# Fitting a minibinder to bleomycin resistance protein

Bleomycin resistance protein protects bacteria by sequestering the antibiotic bleomycin. The site considered here is a stretch of beta sheet rich in aromatic side chains, together with the loops around it.

Target sequence: MERAYPILRIDDYEEAKSYYIEFLGFKIDFEWRHAEDFPVYMGVSRGGLALHLSEHLGEPAGRPGAVQLQVENVLDIYEELKSKKSDMTEELIEQAWGSTELKLKDPFENQLTFTSSTPK

The binder is a helical miniprotein of 89 residues that meets the target with helices 2 and 3 and the loop before helix 2.

Starting sequence: NMEEKIVEIGEKVVEESKETLEEVKEFIEEIQDEYIDNPEFHIWKHAYEFSEIYARLLFRTKKAIYFEYFIKYFQSALKFTEKMKKLHQ

All structures and binding outcomes described here are computed, not measured. Each trial mutates the working design, the best so far, and is compared with it.

## Helices 2 and 3 along the target's loops

Trial 1, Y54K/Y69E, is predicted to impair binding severely. In the starting design, binder Y54 lies against target L57 and hydrogen bonds to its backbone, while binder Y69 touches target F38 and L57. The variant cannot be placed reliably on the target. Two charged side chains are probably poor replacements for rings covering a hydrophobic patch, though their effects cannot be separated.

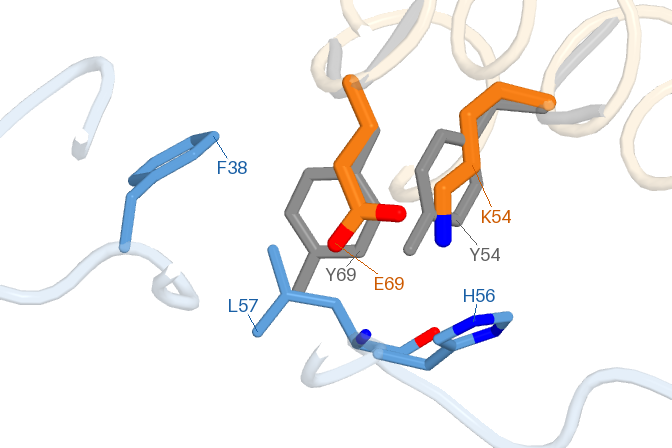
Y54K/Y69E laid onto the earlier design's pose, with old side chains in gray, new ones in orange, and target F38, H56 and L57 in blue. The close-ups each come from a single predicted structure, whose polar contacts are dashed; the text counts only contacts that most of the models share.

With H46Y/F50A in trial 2, predicted binding is essentially unchanged, and the pair is not kept. Tyrosine at binder position 46 touches target W32 and Y41, as histidine does. Alanine at 50 gives up the phenylalanine's contact with target H56, while binder A47 gains one with target W32. The changes may each be tolerated, or they may offset each other.

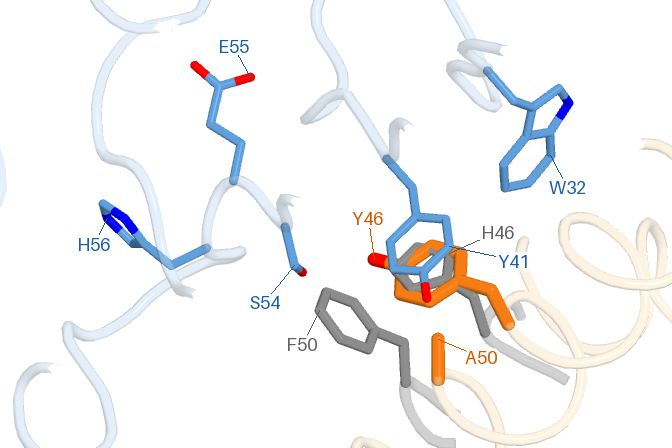
H46Y/F50A with target W32, Y41, S54, E55 and H56.

Trial 3 makes L57I in the binder, which is expected neither to help nor to hurt. The leucine, on helix 2, has no consistent target partner. Isoleucine reaches target E59, but a hydrocarbon beside an acidic residue presumably offers little, and leucine stays.

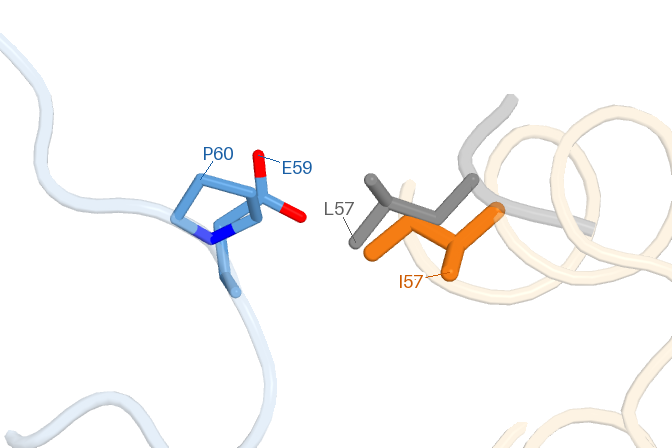
Binder L57I with target E59 and P60.

In trial 4, K72H/Y73H is strongly disfavored by the calculation. On helix 3, binder K72 rests against target H34 and F38, and binder Y73 against target W32 and F38. With two histidines, no dependable bound arrangement emerges. These shorter, polar rings may be unable to cover the same aromatic surface.

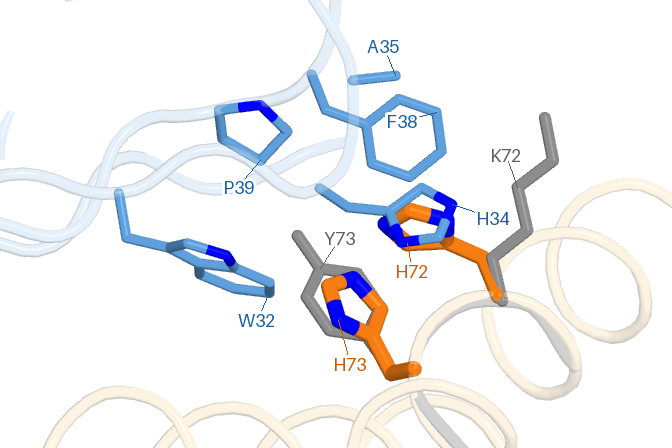
K72H/Y73H laid onto the earlier design's pose, with target W32, H34, A35, F38 and P39.

F80L, in trial 5, leaves predicted binding about where it was. Leucine loses the contact that binder F80 makes with target W32, while a hydrogen bond involving backbone appears between binder K72 and target H34. The ring seems dispensable in this setting, but the mutation is not adopted.

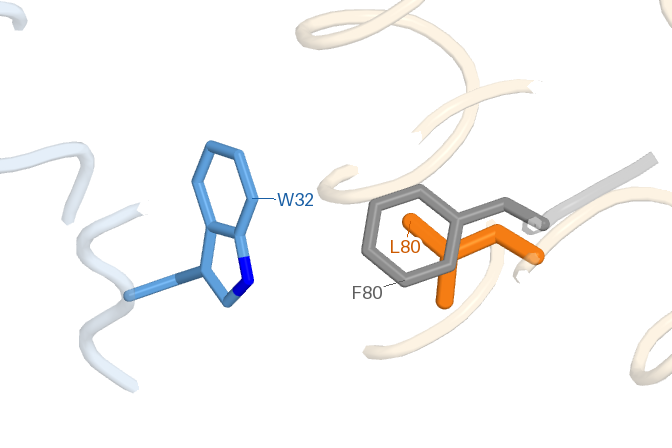
F80L with target W32.

Trial 6 combines I43A/Y69F, and the predicted effect is strongly negative. Binder I43 sits against target F30 and W32 on the sheet, and binder Y69 against target F38 and L57. The variant has no trustworthy pose. Alanine removes most of a hydrophobic side chain whereas phenylalanine removes only a hydroxyl, so I43A is the likelier cause on chemical grounds, but neither is isolated.

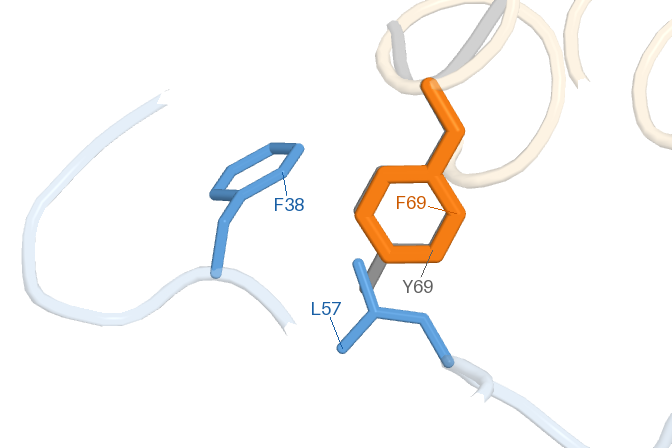
Y69F from the double mutant, laid onto the earlier design's pose, with target F38 and L57.

In trial 7, binder L57E is predicted to improve binding. Where leucine has no lasting contact, glutamate lies against target P60, and binder I53 now touches that proline too. A better fit to this loop may explain the gain, since isoleucine at 57 reaches only target E59 and brings no benefit. No salt bridge accounts for it. L57E enters the working design.

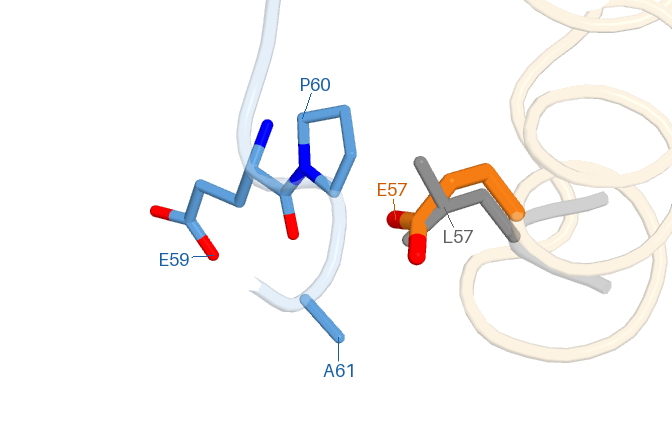
Binder L57E with target E59, P60 and A61.

## The start of helix 2 and the scaffold

Trial 8, H42S, is expected to hurt binding greatly. Binder H42 fits against target Y5 and H52 on the sheet, and with serine the binder's placement becomes uncertain. Serine can still form hydrogen bonds, but it is probably too small to replace a ring between these two target residues.

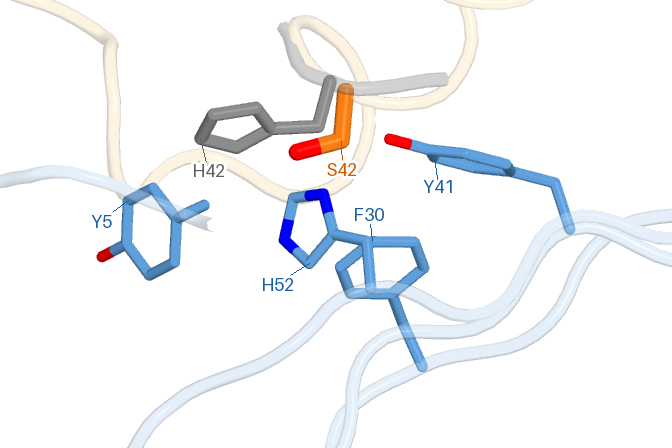
H42S laid onto the earlier design's pose, with target Y5, F30, Y41 and H52.

The calculation favors E8K/N38M in trial 9, and both mutations are carried forward. Binder position 8 is on helix 1, and 38 is in the loop before helix 2. Neither engages the target consistently, before or after, so the contacts do not explain the result.

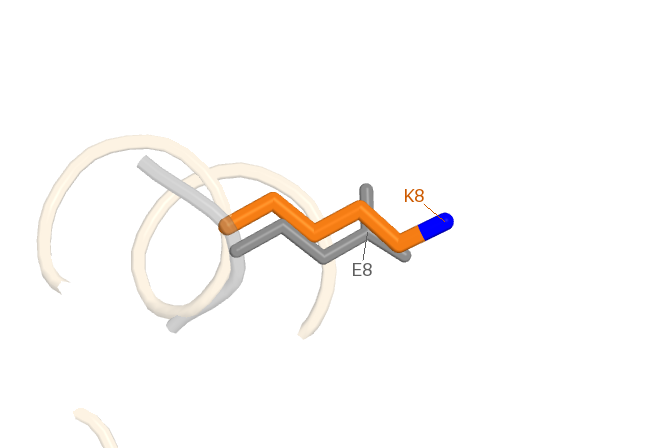
E8K, with no target residue close enough to be drawn.

## The binding helices and helix 1

For I53W in trial 10, the predicted effect is about neutral. Binder I53 touches target P60, whereas tryptophan only grazes target L57. Binder E57 also loses target P60, and binder A47 loses target H34. The proline contacts therefore look replaceable, which weakens them as an explanation for trial 7. Isoleucine is retained.

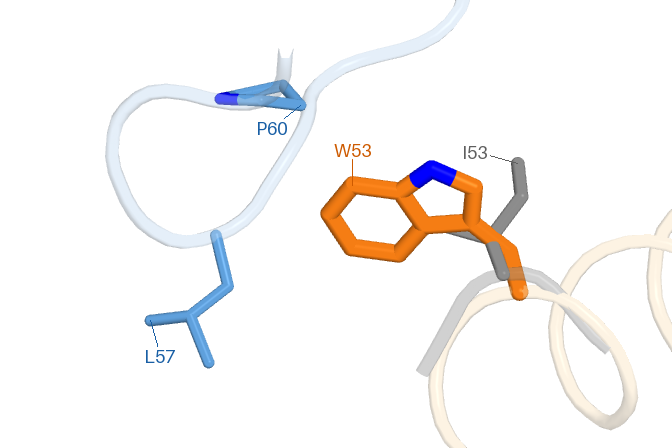
I53W with target L57 and P60.

Trial 11 introduces Y73Q, and predicted binding is reduced. In the working design, binder Y73 meets target H34 and F38, while glutamine meets F38 and H56. Binder H46 and Y54 also gain contacts with target H56, but hydrogen bonds from binder D37 to target Y5 and from binder H46 to target H34 disappear. A flexible amide may support this aromatic cluster less well than a broad ring does.

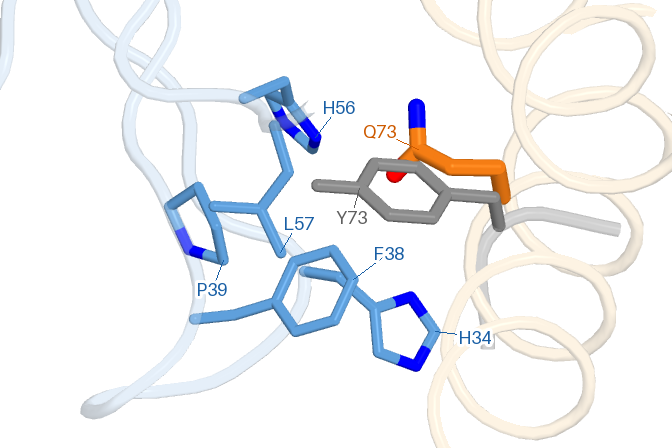
Y73Q with target H34, F38, P39, H56 and L57.

In trial 12, V24I is neither favored nor disfavored by the calculation. Neither side chain at this helix 1 position makes regular contact with the target. The contact between binder A47 and target H34 is lost at no apparent cost, and valine stays.

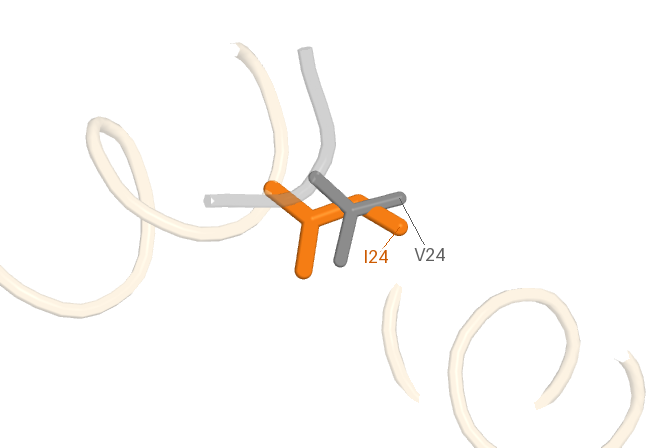
V24I, with no target residue near enough to show.

Trial 13, Q32R/F50M, is expected to help binding, and the pair joins the working design. Binder position 32, on helix 1, has no stable target contact in either form. Methionine at 50 keeps the phenylalanine's contact with target H56, and binder I36 gains one with target Y5. A flexible methionine might fit the histidine better, but the gain cannot be assigned to either mutation.

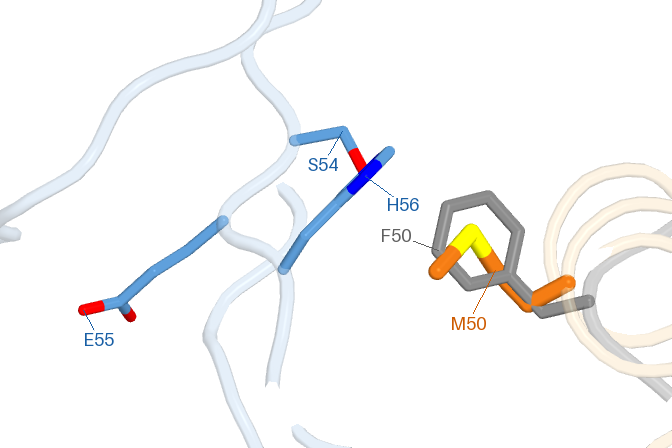
F50M with target S54, E55 and H56.

## Hydrogen bonds around target H34

H46E/K72I, in trial 14, is predicted to impair binding. Binder H46 hydrogen bonds to target H34 and S54 and leans on target Y41. Glutamate keeps H34 and Y41 but loses S54. At binder position 72, isoleucine keeps target F38 and exchanges target A35 for H34. Binder Y66 also loses its hydrogen bond to the backbone of target E59. The missing bonds plausibly outweigh a regained contact between binder I53 and target P60, though either mutation could be responsible.

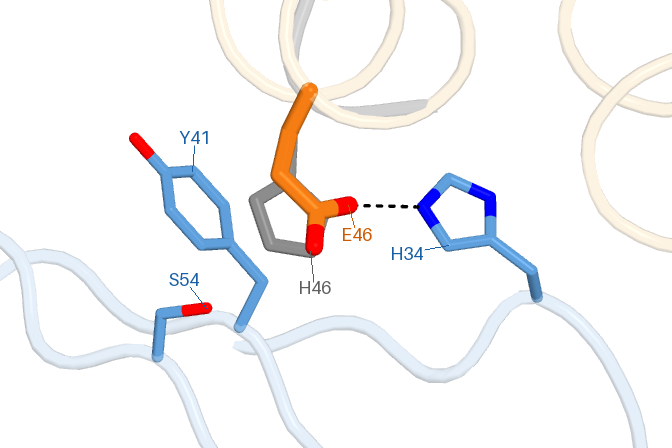
H46E with target H34, Y41 and S54.

Trial 15 pairs I36F/S76T, with a negative predicted effect. In the binder's loop, phenylalanine keeps target Y5 and adds target R3, but binder D37 no longer nestles against that arginine. On helix 3, binder S76 hydrogen bonds to target H34, and threonine bonds to that residue's backbone. Crowding near the arginine or altered geometry at the histidine could explain the loss.

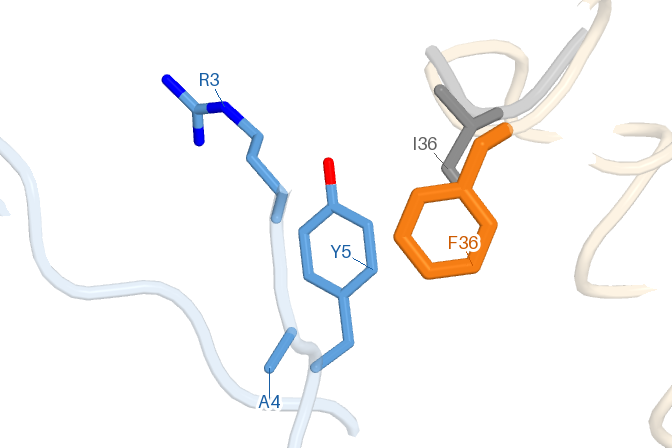
I36F with target R3, A4 and Y5.

## Around target W32 and H56, and out to helix 1

With I43Q/K79L in trial 16, predicted binding is sharply reduced. Binder I43 covers target F30 and W32, whereas binder K79 only brushes W32. The variant finds no convincing position on the target. A polar amide against two aromatic rings is the more obvious suspect, although K79L may contribute.

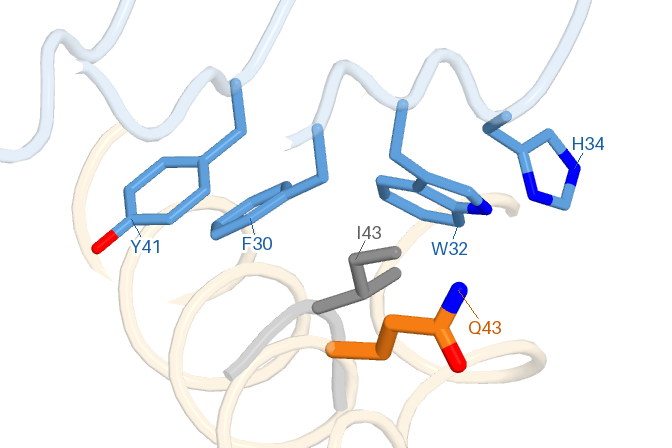
I43Q with target F30, W32, H34 and Y41.

Trial 17 makes I43H alone, and the calculation strongly disfavors it. In place of isoleucine's fit against target F30 and W32, there is again no reliable pose. This time position 43 is isolated. A need for a substantial nonpolar side chain there would also fit the alanine and glutamine variants.

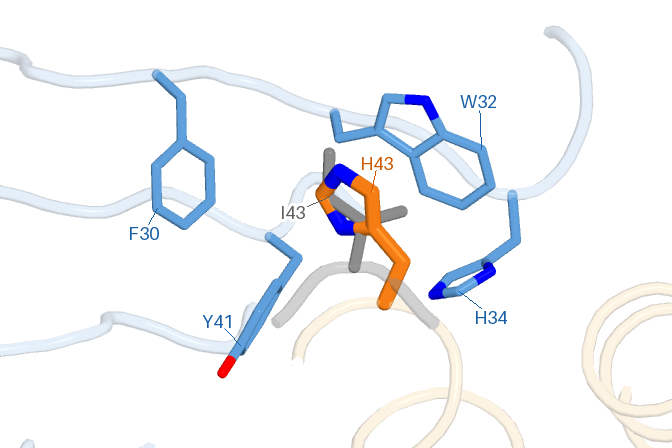
I43H with target F30, W32, H34 and Y41.

In trial 18, M50E/F80L is expected to hurt binding. Glutamate hardly reaches target H56, the methionine's partner, and leucine loses target W32. The hydrogen bond from binder Y66 to the backbone of target E59 goes as well. Since F80L alone is neutral in the starting design, M50E is the likelier cause. Alanine at 50 is tolerated alongside H46Y, so the added charge may matter more than the weakened contact.

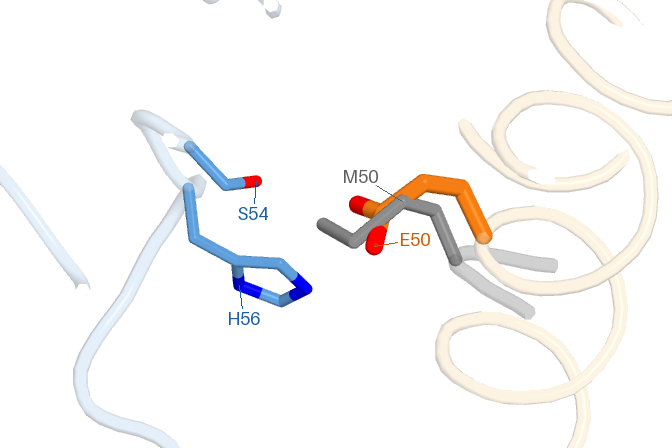
M50E with target S54 and H56.

Trial 19, K8E, restores the original helix 1 residue, and predicted binding is about the same. Neither side chain has a persistent target partner, and lysine stays. This suggests that N38M supplies the gain in trial 9, by a route the contacts do not reveal.

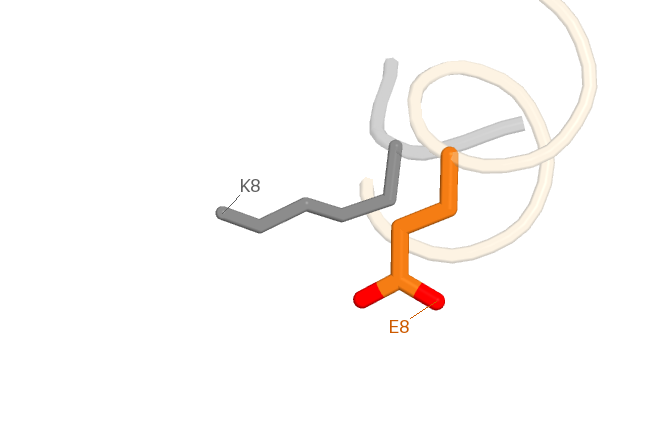
K8E, with no target residue within drawing range.

## The whole interface

The best design is the one from trial 13, carrying E8K/Q32R/N38M/F50M/L57E. Its predicted binding is greatly improved over the start, and its interface is modelled with moderate confidence.

Final sequence: NMEEKIVKIGEKVVEESKETLEEVKEFIEEIRDEYIDMPEFHIWKHAYEMSEIYARELFRTKKAIYFEYFIKYFQSALKFTEKMKKLHQ

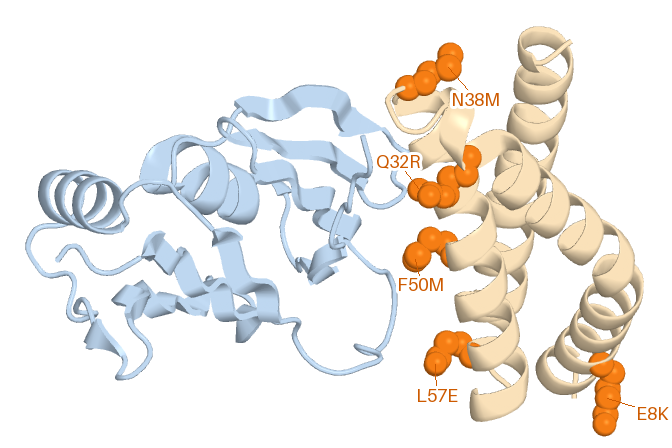
The final complex, with the target in pale blue, the binder in pale orange, and side chains that differ from the start as orange spheres.

On the target's sheet, the predictions favor a substantial nonpolar side chain at binder position 43, against target F30 and W32, and a histidine ring at 42, against target Y5 and H52. Beside target H34 and F38, they prefer tyrosine to glutamine at binder position 73. Single mutations support all three preferences.

Paired mutations suggest, less directly, keeping binder Y54 and Y69 over target L57, binder H46 and S76 as hydrogen bond partners for target H34, and an uncharged residue such as methionine at 50 beside target H56. At the margins, the calculation favors glutamate at binder position 57 and probably methionine at 38. The final model also has salt bridges from binder D37 to target R3 and from binder R60 to target E59, though no trial mutates either binder residue.

The changes to avoid, according to the predictions, are shrinking the side chains that cover the target's aromatic sheet and putting polar or charged groups against its hydrophobic patches.